Biochemist: What surface of the target does this antibody Fv cover? The target is a DUF1273 domain-containing protein from an Oscillospiraceae bacterium: MKSCTFIGHRDTPKEIEPILETALNDLIINKKVTKFYVGTHGSFDNMAQRVLGKLKKQYDWIDYSIVLAYIPKDKEEYKDYLETIYPDGLEKVPKKYAIIERNKWMIKKCDFLVCYVEHTFSNSYSFKEFAEKTERQFSICLIV

The starting binder is: VH: EVQLVESGGGLVQPGGSLRLSCAASGYTFALYSIHWVRQAPGKGLEWIGGIHPYLGVIIFSPKFKGRFTISADTSKNTAYLQMNSLRAEDTAVYYCARYDDETNFVYWGQGTLVTVSS VL: DIQMTQSPSSLSASVGDRVTITCRASSSNRLLPVHWYQQKPGKAPKLLIYSTSRLLSGVPSRFSGSRSGTDFTLTISSLQPEDFATYYCQQSLRGFTFGQGTKVEIK

Structure prediction before any mutation:
């Protein structure tokens, strides 16, 4: 059973969405990925949530979870999706580090990382480099 | 206010070593990468490399791999450039600058002069 | 590795002149981000334009940036006394590479 998470630039062009869908189909069919973890910040995360929602209707054996960096005050924002996860121990992390620690948690938990990386030393690039230091993790970069 | 202050420059003999410091304040140090850029007298700007302090990611310009190392100490809000086997052509003003995804390098230090001469 | 070939290396101009500086990138990547800096003697570089054509807040509107193919251009529409400086382009797609600079001098 394989899992995948997502890291991408906050302002992701809409043209990336078909490319992302193709990559996720390949992961489901050819790499046997059944579980996805997706964040809550920026247009790439929103794009991934939309594509996963579509693919879950097509592949009813896959599942995805929204991974929170903060405990939401308005819990019903996510009521038409399957589940949210708040990483255990993240409440002990200073608030200013919560997003970066949530991203590290997703990367360490998953077998695959799908990333949209525009340039070197961007935040998304730095997470890709961090992930590639982790043994047995494969990164898929959607660079145009 | 965001401030970067380089220190540790000076006169050094060829073959010597020197460690430069970049003390940062006014922002969350660990979340932004810090880069070293040098400028030889009368010459242009040359990127050396950078570090993302929280993730520990280090990237160098291909020209500088081997003799220079970059590190950071998040408890001191300070990045370091360690320079070894120094040569006359390493004589330059050395800047540190904070990287931002959108605007790249808005915040620079004042620079510290390194002179490599016998 | 992406190289930025900047031209001219220097130019002389008068107050009020239109000044154009060009950087040619060794990469044709459509998303290649190019930034422009001004540097005065003894000072650190100052960002003027980021991501090809976006003006940093506080920078006068006489500065503009554009791209045509692999050529990136900084334009000063009406040169002012404070604009005599050296200008650098910088790419940020693969590491950071600066052009060699263009010195703008008083004629």

Structural biologist: It covers the H119–S122 loop and a neighboring, largely helical patch including Y97, I100 and F130. All structures and binding outcomes here are predictions, not measurements. Numbering is sequential along each chain; H: and L: mark the binder's heavy and light chains, and unprefixed residues are the target's.

Biochemist: The first mutant combines L:N29→V and L:G95→H. The asparagine makes no lasting contact, while the glycine's backbone hydrogen-bonds to T120. Is binding impaired?

Structural biologist: Yes, predicted binding is impaired. No reliable placement emerges, so neither change can be singled out. The starting design remains the parent sequence.

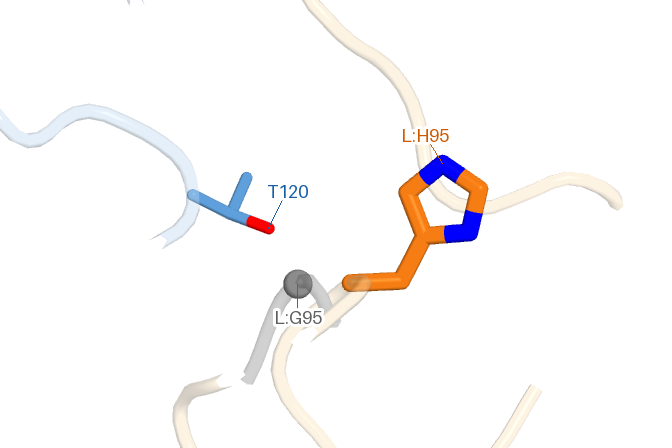
L:G95→H beside T120, with old side chains in gray, new ones in orange and target residues in blue. Only one of the repeated predictions is pictured each time, with dashes for its possible hydrogen bonds; the discussion ignores those that don't recur across predictions.

Biochemist: H:L31 rests against Y97 and I100, and H:I58 grazes F121. How does binding shift, if at all, with H:L31→A and H:I58→T?

Structural biologist: It shifts sharply downward in the prediction. Both side chains shrink, but with the pose uncertain, contacts cannot explain the loss. Neither change stays.

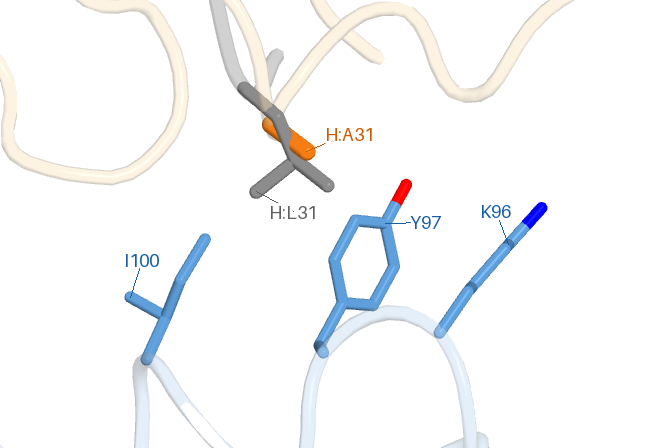
H:L31→A near K96, Y97 and I100.

Biochemist: Take H:S33→G, H:I51→T, L:L93→I and L:F96→Y. H:S33 and L:F96 contact F121, H:I51 brushes it, and L:L93 touches H119 while its backbone bonds to T120. True or false: this mutant binds more weakly.

Structural biologist: True, it is predicted to be much weaker and is dropped. All four changes surround one loop, but no dependable pose shows which matters.

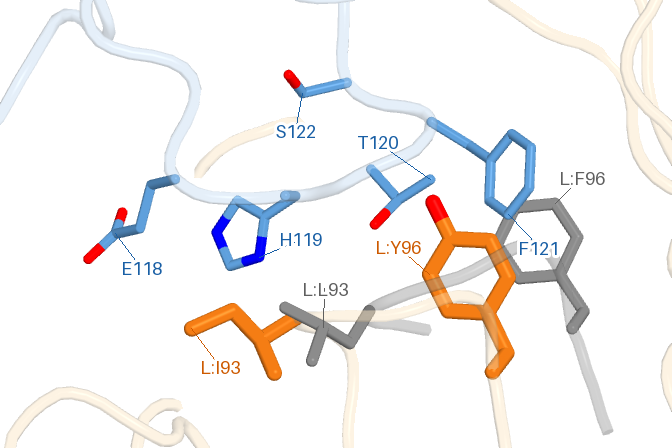
L:L93→I and L:F96→Y along target residues E118 to S122.

Biochemist: H:L31 meets Y97 and I100; H:L55 nestles among I100, K104, S126, F127 and F130. H:D101 hydrogen-bonds to N123, and L:R94 skims T120. Do H:L31→F, H:L55→F, H:D101→L and L:R94→K impair binding?

Structural biologist: Yes, severely in the model, which finds no convincing arrangement. Crowding by the rings or loss of the aspartate's hydrogen bonds could contribute. The parent sequence stands.

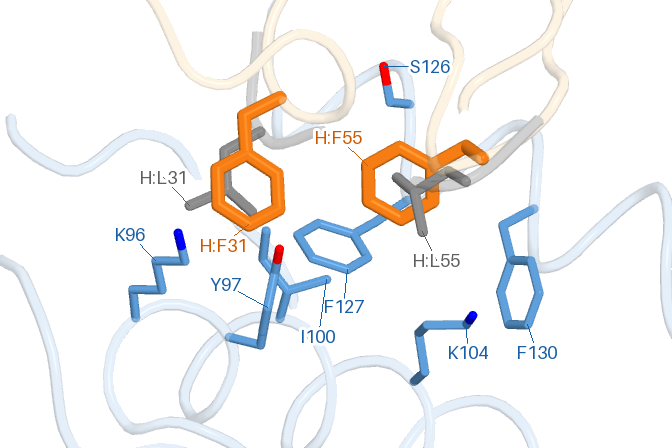
H:L55→F and H:L31→F with Y97, I100, F127 and F130.

Biochemist: Now H:A30→L, H:S33→G, H:Y54→W and H:D101→P. H:A30 grazes Y97, H:S33 touches F121, and H:D101 bonds to N123. H:Y54 lies against Y97 and I100 and hydrogen-bonds to E101. How does binding shift?

Structural biologist: Predicted binding falls steeply, and the mutant is set aside. Its placement is unresolved. Proline cannot reproduce aspartate's side-chain bonds, but any of the four changes might be responsible.

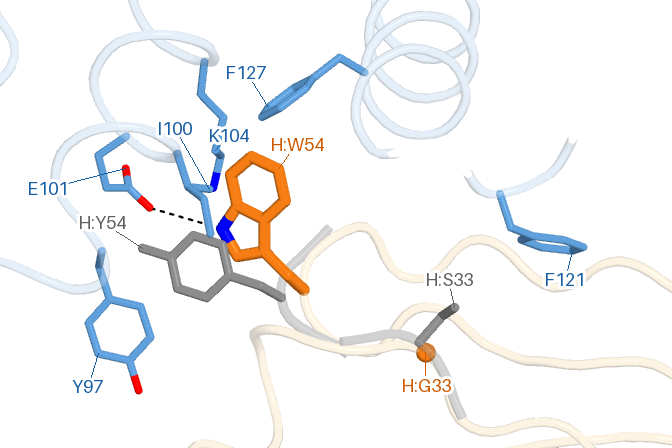
H:Y54→W and H:S33→G with Y97, I100, E101 and F121.

Biochemist: L:F96 presses against F121. True or false: L:F96→S weakens binding.

Structural biologist: False, predicted binding becomes much stronger. Serine still touches F121, which gains H:W47, H:F105 and L:S92 as neighbors, although it loses H:S33 and a bond from L:L93 to T120 disappears. The smaller side chain probably lets the target's ring settle between the two chains. This becomes the parent sequence.

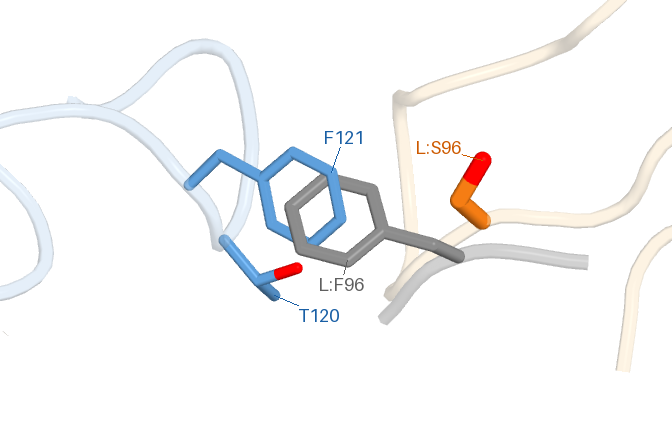
L:F96→S beside T120 and F121.

Biochemist: H:Y99 contacts H119, F121 and S122, hydrogen-bonding to H119, and L:S96 touches F121. Is binding impaired by H:Y99→L with L:S96→A?

Structural biologist: Not at all; it is predicted to improve, and both carry forward. The pose moves: leucine keeps all three neighbors without the hydrogen bond, alanine meets T120, and H:I59 leaves F121. Compact nonpolar groups may fit this loop better, though the credit cannot be divided.

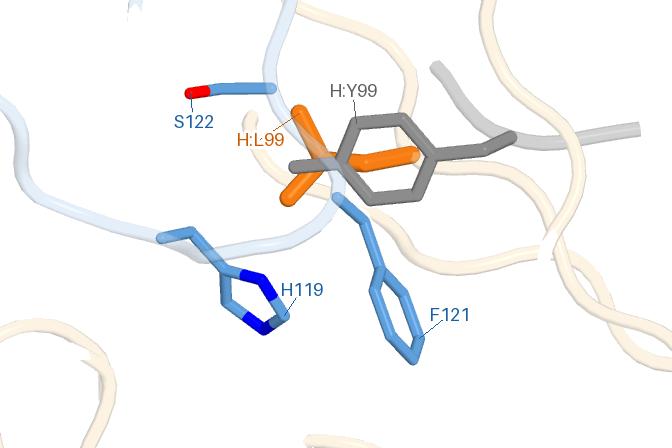
H:Y99→L with H119, F121 and S122.

Biochemist: L:A96 now sits against T120. What happens to binding with L:A96→F?

Structural biologist: The prediction drops sharply, so alanine stays. Phenylalanine still touches T120, but the binder repositions, and F121 loses H:W47 while gaining H:S33 and H:I59. That partly reverses what serine achieved, suggesting a ring here takes space the target's loop needs.

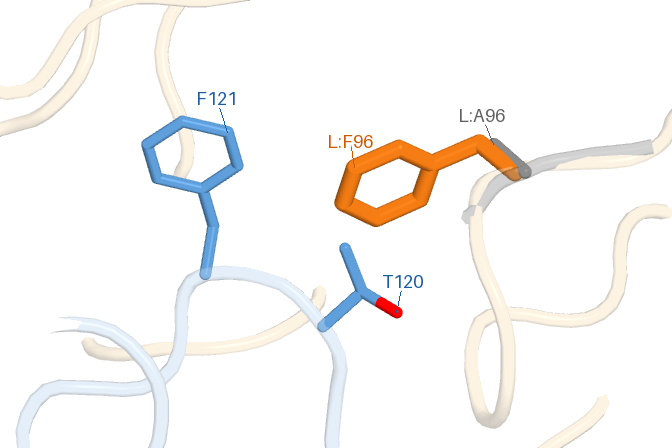
L:A96→F near T120 and F121, with the old binder superimposed on the new pose.

Biochemist: H:L55 still occupies its patch by I100 and F130, and L:S92 touches H119 and hydrogen-bonds to T120. True or false: H:L55→Y with L:S92→A weakens binding.

Structural biologist: True, greatly in the prediction, and neither is kept. Tyrosine retains the hydrophobic neighbors but loses K104, and H:Y54 no longer packs against E101. Alanine only brushes the loop, without serine's bonds. An oversized ring, the lost bonds or both could be responsible.

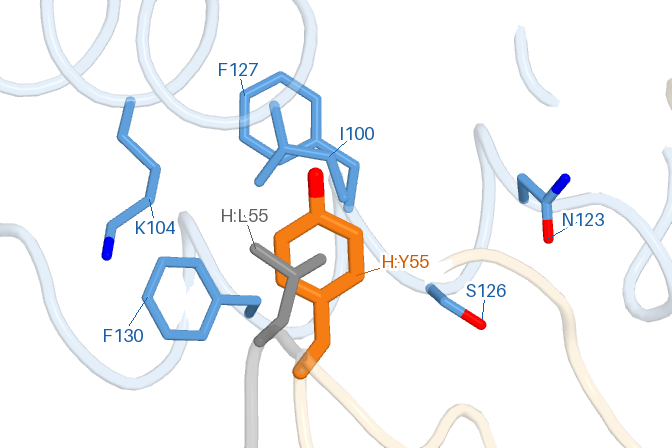
H:L55→Y among I100, K104, S126, F127 and F130.

Biochemist: H:V106 contacts F121 and L:P33 contacts E118, while L:R30 grazes I19 and L:S51 skims Y116 and E118. Do H:V106→I, L:R30→K, L:P33→I and L:S51→Y impair binding?

Structural biologist: Yes, computed binding is far weaker, so the parent sequence is unchanged. In a shifted pose, L:I33 reaches H119 and L:Y51 reaches D11, but H:I106 and L:K30 make no stable contact. The added bulk may displace the binder.

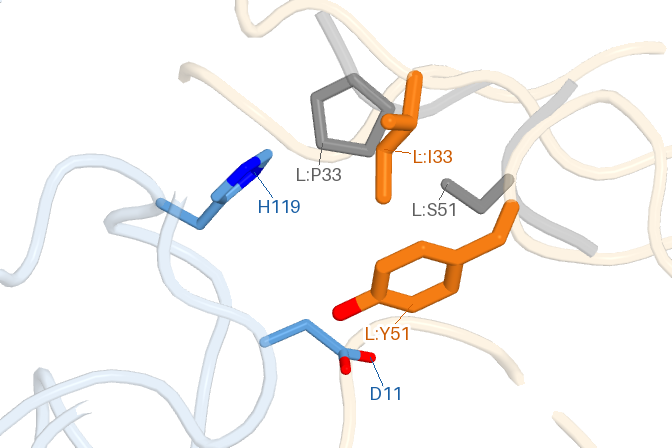
L:P33→I and L:S51→Y near D11 and H119, with the old binder superimposed on the new pose.

Biochemist: Consider H:L31→A, H:S33→A, H:I58→T and H:F105→N. H:L31 touches Y97 and I100, its backbone bonding to N123. H:S33 bonds to F121's backbone, H:I58 grazes K133, and H:F105 has no persistent contact. How does binding shift?

Structural biologist: It shifts upward in the model, and all four enter the parent sequence. H:A31 keeps Y97 and the N123 bond, H:A33 lightly touches F121, and H:T58's backbone bonds to K133. H:N105 stays off the target, while L:L31 gains V144. No change is isolated. H:L31→A and H:I58→T fared poorly together earlier, so their effect apparently depends on the surrounding sequence.

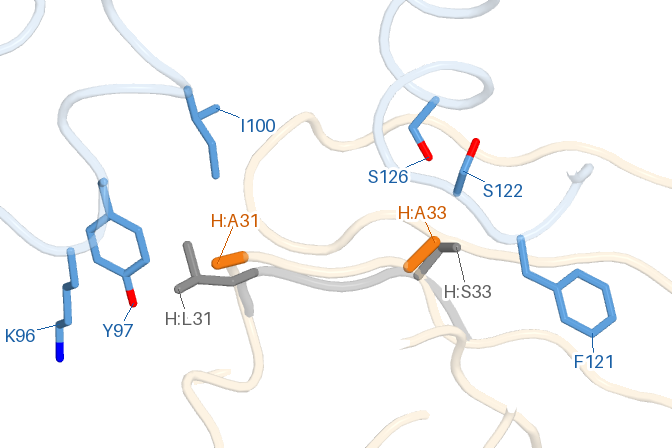
H:L31→A and H:S33→A with Y97, I100, F121 and S126.

Biochemist: H:Y54 contacts Y97, I100 and E101, hydrogen-bonding to the last, and L:L31 lies against I16, I19 and V144. True or false: H:Y54→F with L:L31→E weakens binding.

Structural biologist: False; predicted binding hardly moves, and the parent sequence stays. Phenylalanine keeps the packing without the bond, glutamate makes no lasting contact, and L:S51 gains E118. Both the hydroxyl and the leucine patch seem dispensable, unless effects cancel.

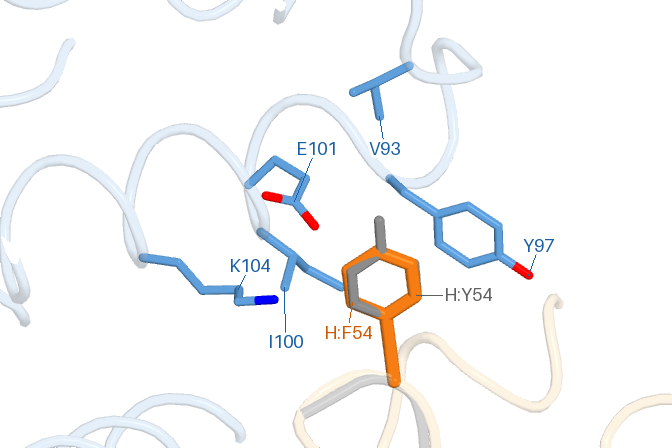
H:Y54→F beside Y97, I100 and E101.

Biochemist: L:G95's backbone now bonds to T120 and Y125. Is binding impaired by L:G95→H alone?

Structural biologist: No, it is preserved in the prediction, though the change is not adopted. Histidine only brushes T120, but L:R94's backbone picks up a bond to that residue, perhaps compensating. L:R94 also approaches the like-charged K128. Glycine appears nonessential in this background.

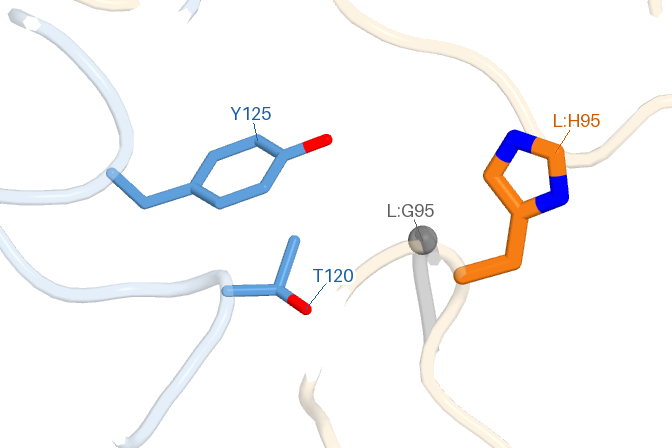
L:G95→H near T120 and Y125.

Biochemist: L:S92 touches H119 and hydrogen-bonds to T120's side chain and backbone. Does L:S92→G shift binding?

Structural biologist: Not appreciably in the model, so serine remains. Glycine bonds to T120 through its backbone, which may replace the hydroxyl's role, while H:T58 loses its K133 bond. This casts more suspicion on the earlier H:L55→Y, although alanine need not behave like glycine.

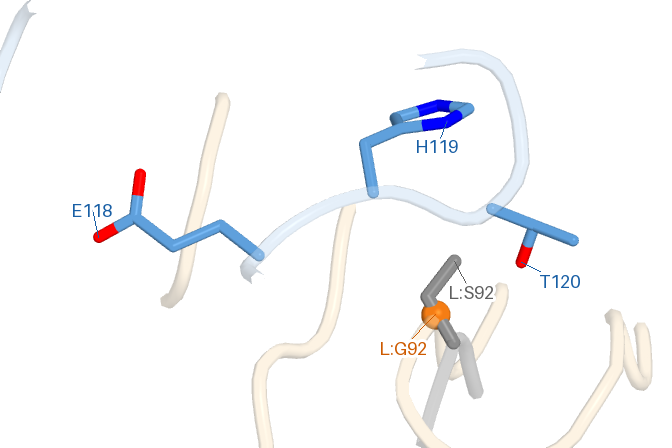
L:S92→G beside E118, H119 and T120.

Biochemist: Which design comes out best overall?

Structural biologist: The one carrying H:L31→A, H:S33→A, H:I58→T, H:Y99→L, H:F105→N and L:F96→A. Its modelled interface is confident, and its predicted binding far exceeds the starting design's: VH: EVQLVESGGGLVQPGGSLRLSCAASGYTFAAYAIHWVRQAPGKGLEWIGGIHPYLGVTIFSPKFKGRFTISADTSKNTAYLQMNSLRAEDTAVYYCARLDDETNNVYWGQGTLVTVSS VL: DIQMTQSPSSLSASVGDRVTITCRASSSNRLLPVHWYQQKPGKAPKLLIYSTSRLLSGVPSRFSGSRSGTDFTLTISSLQPEDFATYYCQQSLRGATFGQGTKVEIK

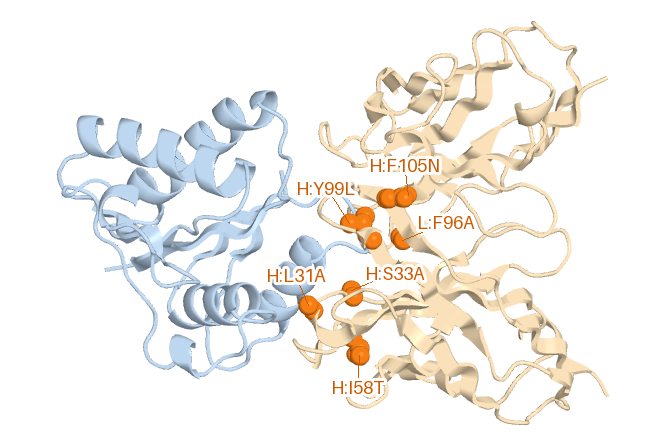
The final complex, with the target pale blue, the binder pale orange and side chains that differ from the start as orange spheres.

Biochemist: So what does this target want from a binder?

Structural biologist: Above all, the predictions favor room for T120 and F121: a small residue at L:96, with H:H35, H:W47, H:L99 and H:V106 providing the surrounding packing. They favor hydrogen bonds from the light chain to T120, and backbone groups can supply these.

On the helical patch, the favored design has an aromatic ring at H:54 against Y97 and I100, and leucine at H:55 against F127 and F130. H:D101 bonds to N123's backbone, and salt bridges join H:E102 to R10 and L:R54 to E118, though none of these is tested alone.

The clearest thing to avoid is phenylalanine at L:96. Rings at H:55 and loss of aspartate at H:101 also accompany large predicted losses, but only in combination with other changes.